Designing a minibinder against a Synechococcus DUF3368 protein

How does a small helical protein grip a surface that mixes oily side chains with charged ones? Our site, on a DUF3368 domain-containing protein from an unclassified Synechococcus, sets methionine, leucine and phenylalanine beside arginine, lysine and glutamate. Covering the first group frees it from water, while covering the second costs solvation that must be repaid.

The target sequence is: MPVMIDYDKLHGKLSMSKLLSIEPAPLRKLLKAGLRRGASPQELNVVIVDQFKWSPDSEEARRLLGHLKDIGWLVFEQERWKTHF

We start from this 79-residue minibinder: SSPLMEAVAALVLEFRDAPKPDPVVQARAVAAYKLVKREEAGDPGIQRSLKEIREFFREEVKKRPEYRGFLDLLERAAQ

Every structure and effect here comes from a predictive model, and no binding has been measured.

The starting binder works mainly through its first helix. Its Ala9, Val12 and Leu13 gather around target Met16, and its Glu6, Ala7 and Ala10 lie against target Arg36. Farther along, binder Arg16 and Asp17 face target Glu23 and Arg28. Each candidate is built on, and compared with, the best design so far, which we call the baseline.

1. We begin with p.Ala9Val, and predicted affinity decreases. The alanine rests on target Met16, and valine keeps that contact while reaching target Leu35. However, binder Leu13 trades Met16 for Leu20, and binder Ala10 loses target Arg36. The branched side chain may disturb how its neighbors sit. We keep alanine.

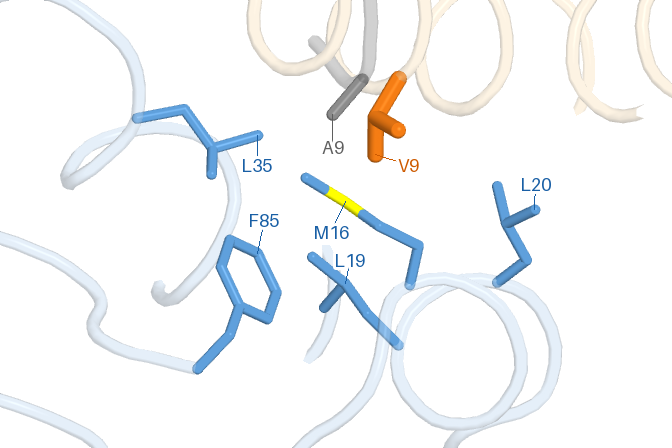
p.Ala9Val near target Met16, Leu20 and Leu35, with the old side chain gray, the new one orange and target residues blue. These views use one predicted model apiece and draw its polar contacts as dashes; some don't hold up in repeat predictions, and the text doesn't count them.

2. The mutation p.Leu13Asp is predicted to weaken binding greatly. Leucine nestles among target Met16, Leu19 and Lys32, whereas with aspartate the model cannot place the binder reliably. A carboxylate is probably too costly to bury here, even with a lysine nearby. Leucine stays.

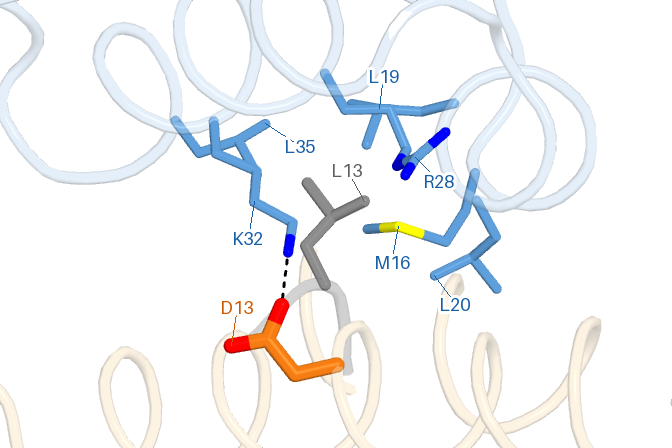
p.Leu13Asp among target Met16, Leu19, Leu20 and Lys32.

3. With p.Ala10Ser + p.Leu13Pro, the candidate comes out far behind in the prediction. Alanine's contacts with target Leu35 and Arg36, and leucine's hydrophobic cluster, give way to an uncertain binding mode. Proline tends to break helices and serine adds polarity, but we cannot apportion the blame. Neither is kept.

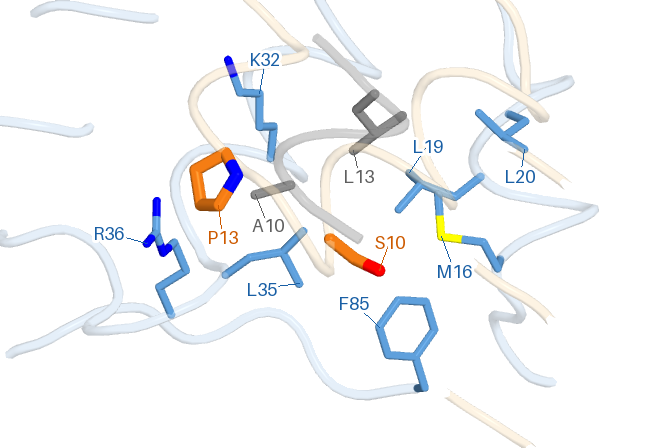
p.Ala10Ser + p.Leu13Pro, overlaid on the earlier pose, near target Met16, Leu19, Leu35 and Arg36.

4. Next is p.Ala10Leu, which is predicted to bind worse. Leucine touches target Leu35 and Arg36 as alanine does, but the binder shifts. It gains contacts with target Leu20 and a salt bridge from its Glu14 to target Lys32, while its Glu6 and Ala7 let go of Arg36. Leucine's shape may fit poorly, and the baseline stands.

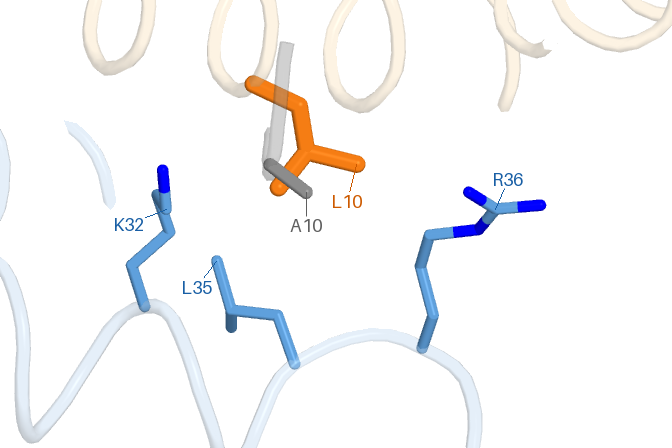
p.Ala10Leu beside target Lys32, Leu35 and Arg36.

5. For p.Glu6Asp + p.Tyr67Arg, predicted affinity increases. Glutamate lies against target Arg36 and hydrogen-bonds to its backbone, while the shorter aspartate only grazes that region. Position 67, in the fourth helix, has no lasting target contact either way. Elsewhere, binder Ser1 meets target Phe85, binder Glu14 pairs with target Lys32, and binder Leu13 leaves Met16. The new contacts may help, but neither mutation can be credited alone. Both enter the baseline.

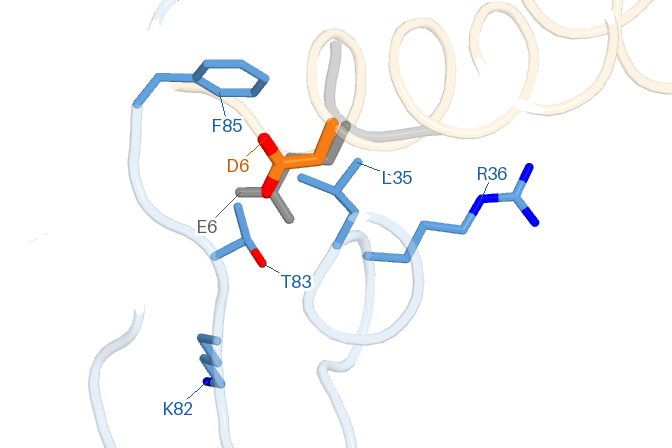
p.Glu6Asp near target Leu35, Arg36 and Phe85.

6. Predicted binding is much weaker with p.Asp17Met. Aspartate forms a salt bridge with target Arg28, and with methionine no dependable arrangement emerges. Binder Arg16 also lies near Arg28, so the acid may both attract the target and soften that repulsion. We retain it.

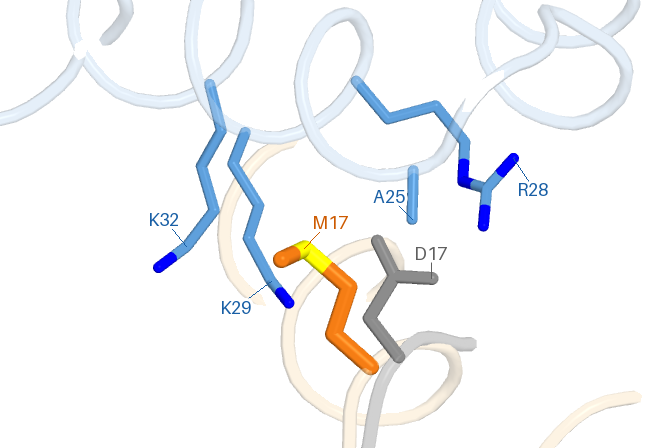
p.Asp17Met, overlaid on the earlier pose, near target Arg28, Lys29 and Lys32.

7. The p.Ala10Asn candidate comes out behind in the prediction. Asparagine stays against target Arg36 but exchanges Leu35 for Lys32. Binder Asp6 gains a hydrogen bond to the Arg36 backbone, and binder Ser1 loses target Phe85. A polar amide seems a poor partner for Leu35, so alanine remains.

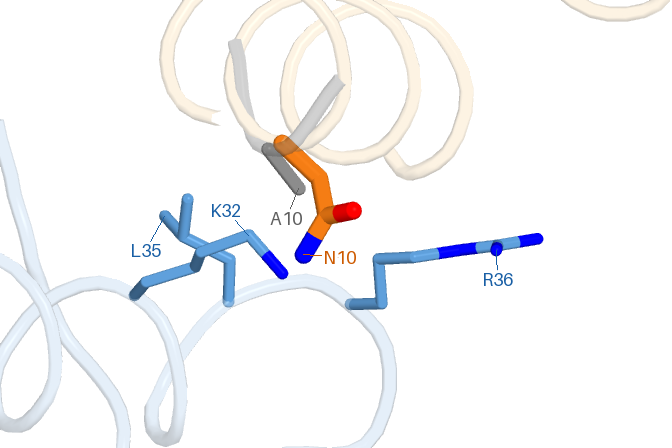
p.Ala10Asn beside target Lys32, Leu35 and Arg36.

8. With p.Arg16Asp, predicted affinity decreases sharply. Arginine hydrogen-bonds to the backbone of target Leu20, lies against Leu20 and Arg28, and forms a salt bridge with Glu23. With aspartate, the model finds no trustworthy complex. The short acid presumably cannot reach these partners and may repel Glu23. Arginine stays.

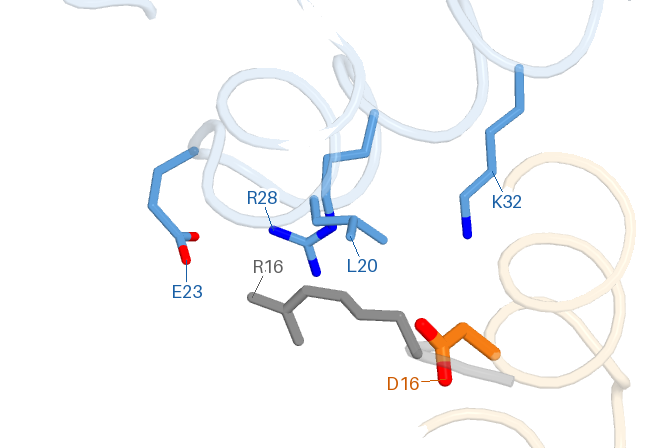
p.Arg16Asp near target Leu20, Glu23 and Arg28.

9. The p.Ala9Gly candidate is predicted to bind far worse. In this baseline, alanine touches target Met16 and Phe85, whereas glycine hardly meets the surface. Binder Ala10 also loses target Leu35, and binder Val12 loses Met16, although Leu13 gains Leu20. Taken with valine, this suggests that a methyl group fits best, and glycine may also loosen the helix. Alanine is retained.

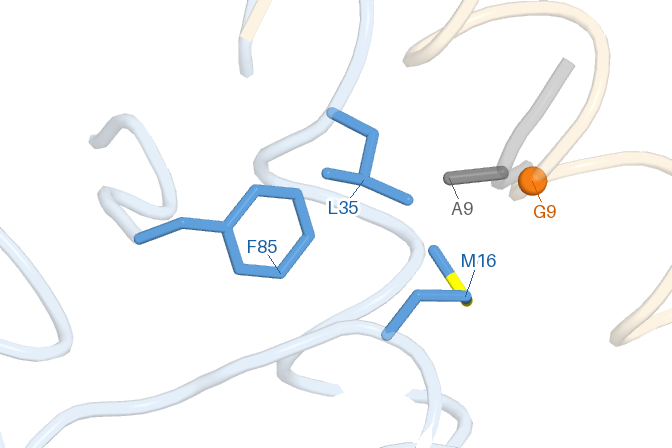
p.Ala9Gly near target Met16, Leu35 and Phe85.

10. Now p.Val12Ala, where predicted binding is much weaker. Valine covers target Met16 and Leu20, and alanine only brushes them. Gains at binder Asp6 and Leu13 do not compensate, and binder Ser1 leaves target Phe85. This hydrophobic patch apparently needs more than a methyl group, so we keep valine.

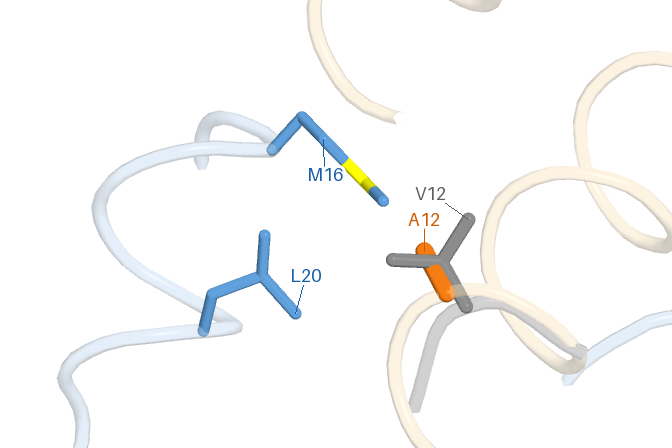
p.Val12Ala facing target Met16 and Leu20.

11. Introducing p.Ala7Pro is predicted to weaken binding substantially. Both residues lie against target Arg36, and only binder Ser1's contact with target Phe85 disappears. The contacts hardly explain so large an effect. Proline lacks a backbone amide hydrogen and may distort the first helix. It is dropped.

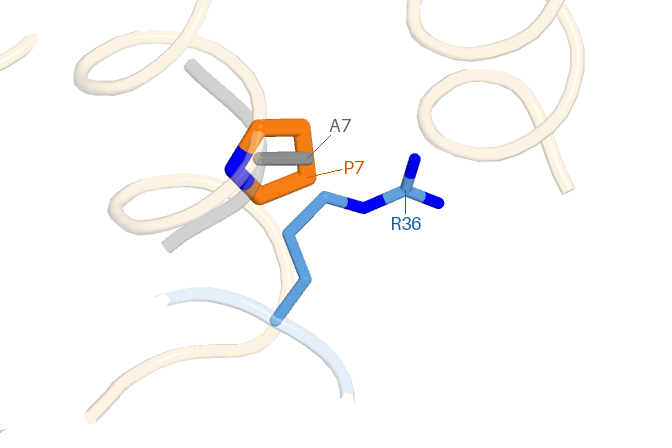
p.Ala7Pro beside target Arg36.

12. With p.Gly69Glu, the candidate comes out ahead in the prediction. Glycine, in the fourth helix, has no sustained contact with the target, but glutamate forms a salt bridge with target Arg36. That charge pair plausibly outweighs the loss of binder Ser1's contact with target Phe85. Glu69 joins the baseline.

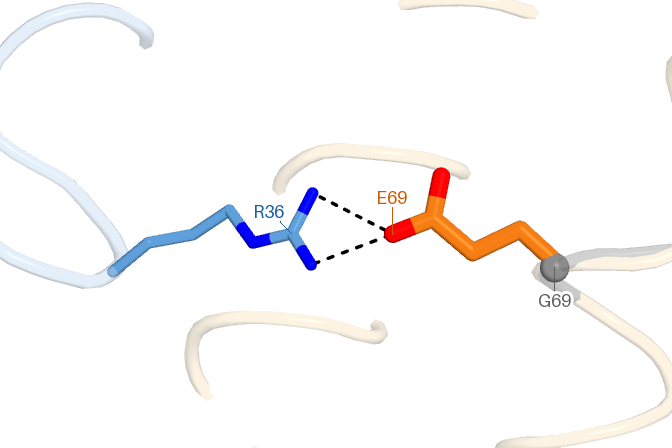
p.Gly69Glu near target Arg36.

13. For p.Leu11Arg, predicted affinity decreases. Leucine only skims target Arg36, while arginine brings a second positive charge close to it, and the salt bridge from binder Glu69 disappears. Repulsion is a likely cause, perhaps with competition for the glutamate. Leucine stays.

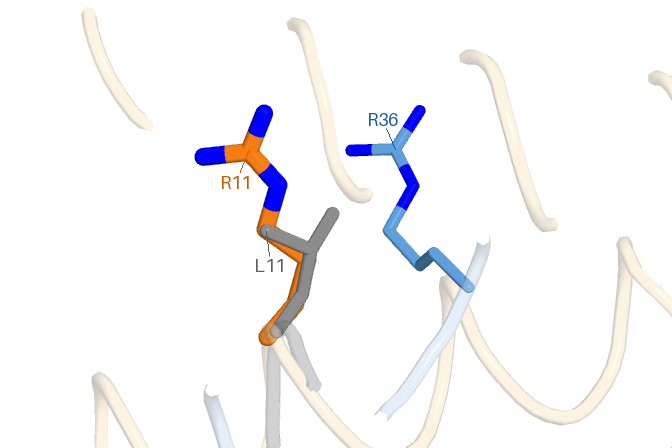
p.Leu11Arg near target Arg36.

14. The p.Glu69Ser candidate is predicted to bind worse. Serine gives up the salt bridge to target Arg36 and makes no persistent contact in return. Both glycine and serine trail glutamate, supporting a role for its charge and reach. We keep Glu69.

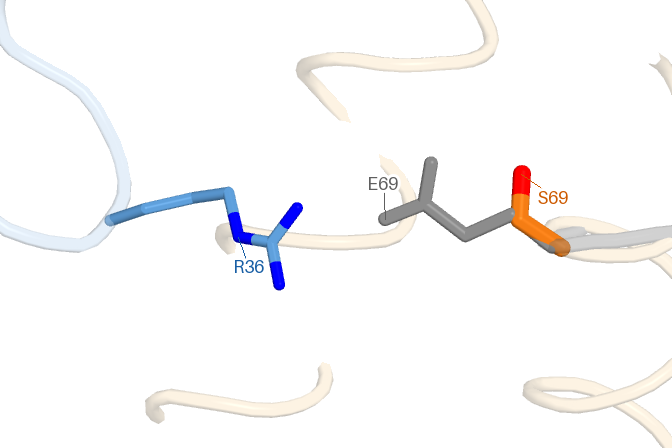
p.Glu69Ser near target Arg36.

15. The mutation p.Ala10Met is predicted to strengthen binding. Methionine keeps alanine's partners, target Leu35 and Arg36. Binder Asp6 now settles against Arg36 and hydrogen-bonds to its backbone, and binder Ser1 regains target Phe85. Meanwhile, binder Ala9 loses Phe85 and binder Glu14 loses Lys32. A flexible, unbranched side chain may fit where leucine and asparagine, tried on earlier baselines, do not. Met10 is carried forward.

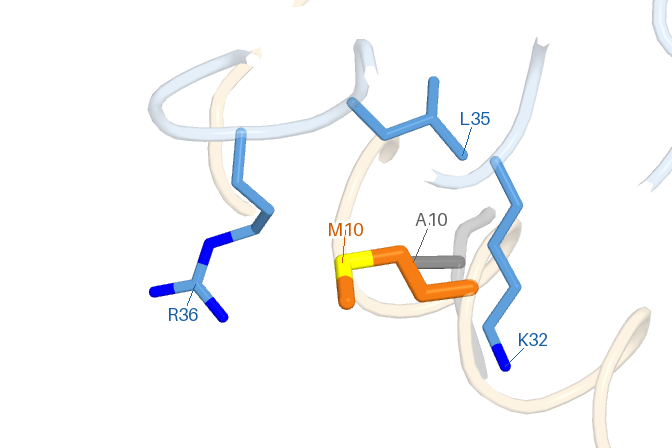
p.Ala10Met beside target Lys32, Leu35 and Arg36.

16. With p.Met10Ala + p.Ala29Ile, predicted affinity decreases steeply. Position 10 keeps target Leu35 but loses Arg36, while position 29, in the second helix, has no stable target contact in either form. Binder Met5 and Ala9 gain target Phe85, but Ser49 and Glu52 in the third helix lose their grip on target Met16. Removing methionine probably costs something, and isoleucine may disturb the binder's own packing, though it is never tested alone. Both are discarded.

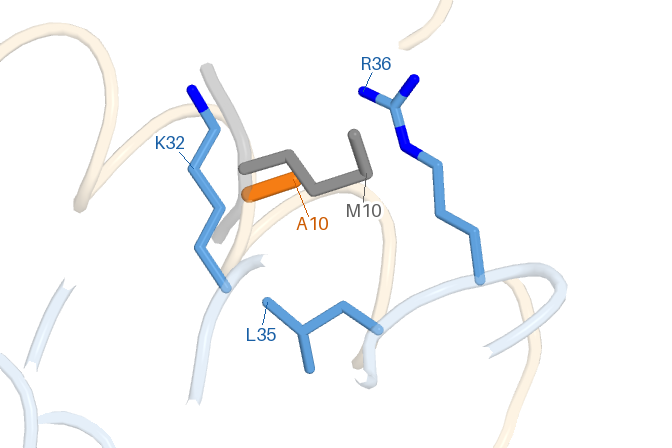
p.Met10Ala beside target Lys32, Leu35 and Arg36.

17. The p.Arg16Gln candidate comes out far behind in the prediction. Arginine's salt bridge to target Glu23 and hydrogen bond to the Leu20 backbone give way to an unreliable placement of the binder. Since a neutral amide fares badly too, aspartate's negative charge is unlikely to be the whole story. Arginine's length and positive charge appear to matter, and it stays.

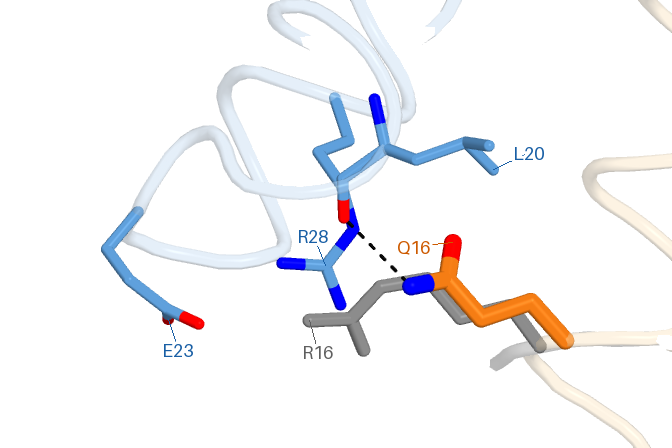
p.Arg16Gln near target Leu20, Glu23 and Arg28.

The best design is candidate 15, carrying p.Glu6Asp + p.Ala10Met + p.Tyr67Arg + p.Gly69Glu. It is predicted to bind far better than the start, with a confidently modelled interface.

Its sequence is: SSPLMDAVAMLVLEFRDAPKPDPVVQARAVAAYKLVKREEAGDPGIQRSLKEIREFFREEVKKRPERREFLDLLERAAQ

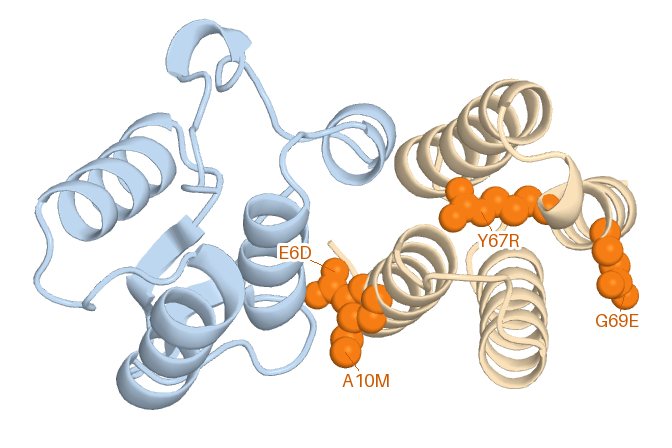
The final complex, with the target pale blue, the binder pale orange and side chains that differ from the start as orange spheres.

So what does this target want? The predictions favor a first helix with closely fitted nonpolar side chains: alanine at 9 against target Met16, valine at 12 against Leu20, and leucine at 13 among Leu19, Leu20, Arg28 and Lys32. At binder position 10, methionine is preferred for covering target Leu35 and Arg36. The third helix adds Ser49, Glu52, Ile53 and Phe56 around target Met16, Ser17, Leu20 and Ser21, though these positions are untested.

Among the charges, the predictions favor binder Arg16 facing target Glu23 and binder Asp17 facing target Arg28. Near target Arg36 they favor glutamate at binder position 69, although its salt bridge is not among the final model's steady contacts. Binder Asp6 hydrogen-bonds to the Arg36 backbone, but its benefit is not separated from that of Arg67.

They disfavor proline in the first helix, an acid at binder position 13, shrinking 9 or 12, valine at 9, leucine or asparagine at 10, removing the charge pairs at 16 and 17, and adding a positive charge beside target Arg36.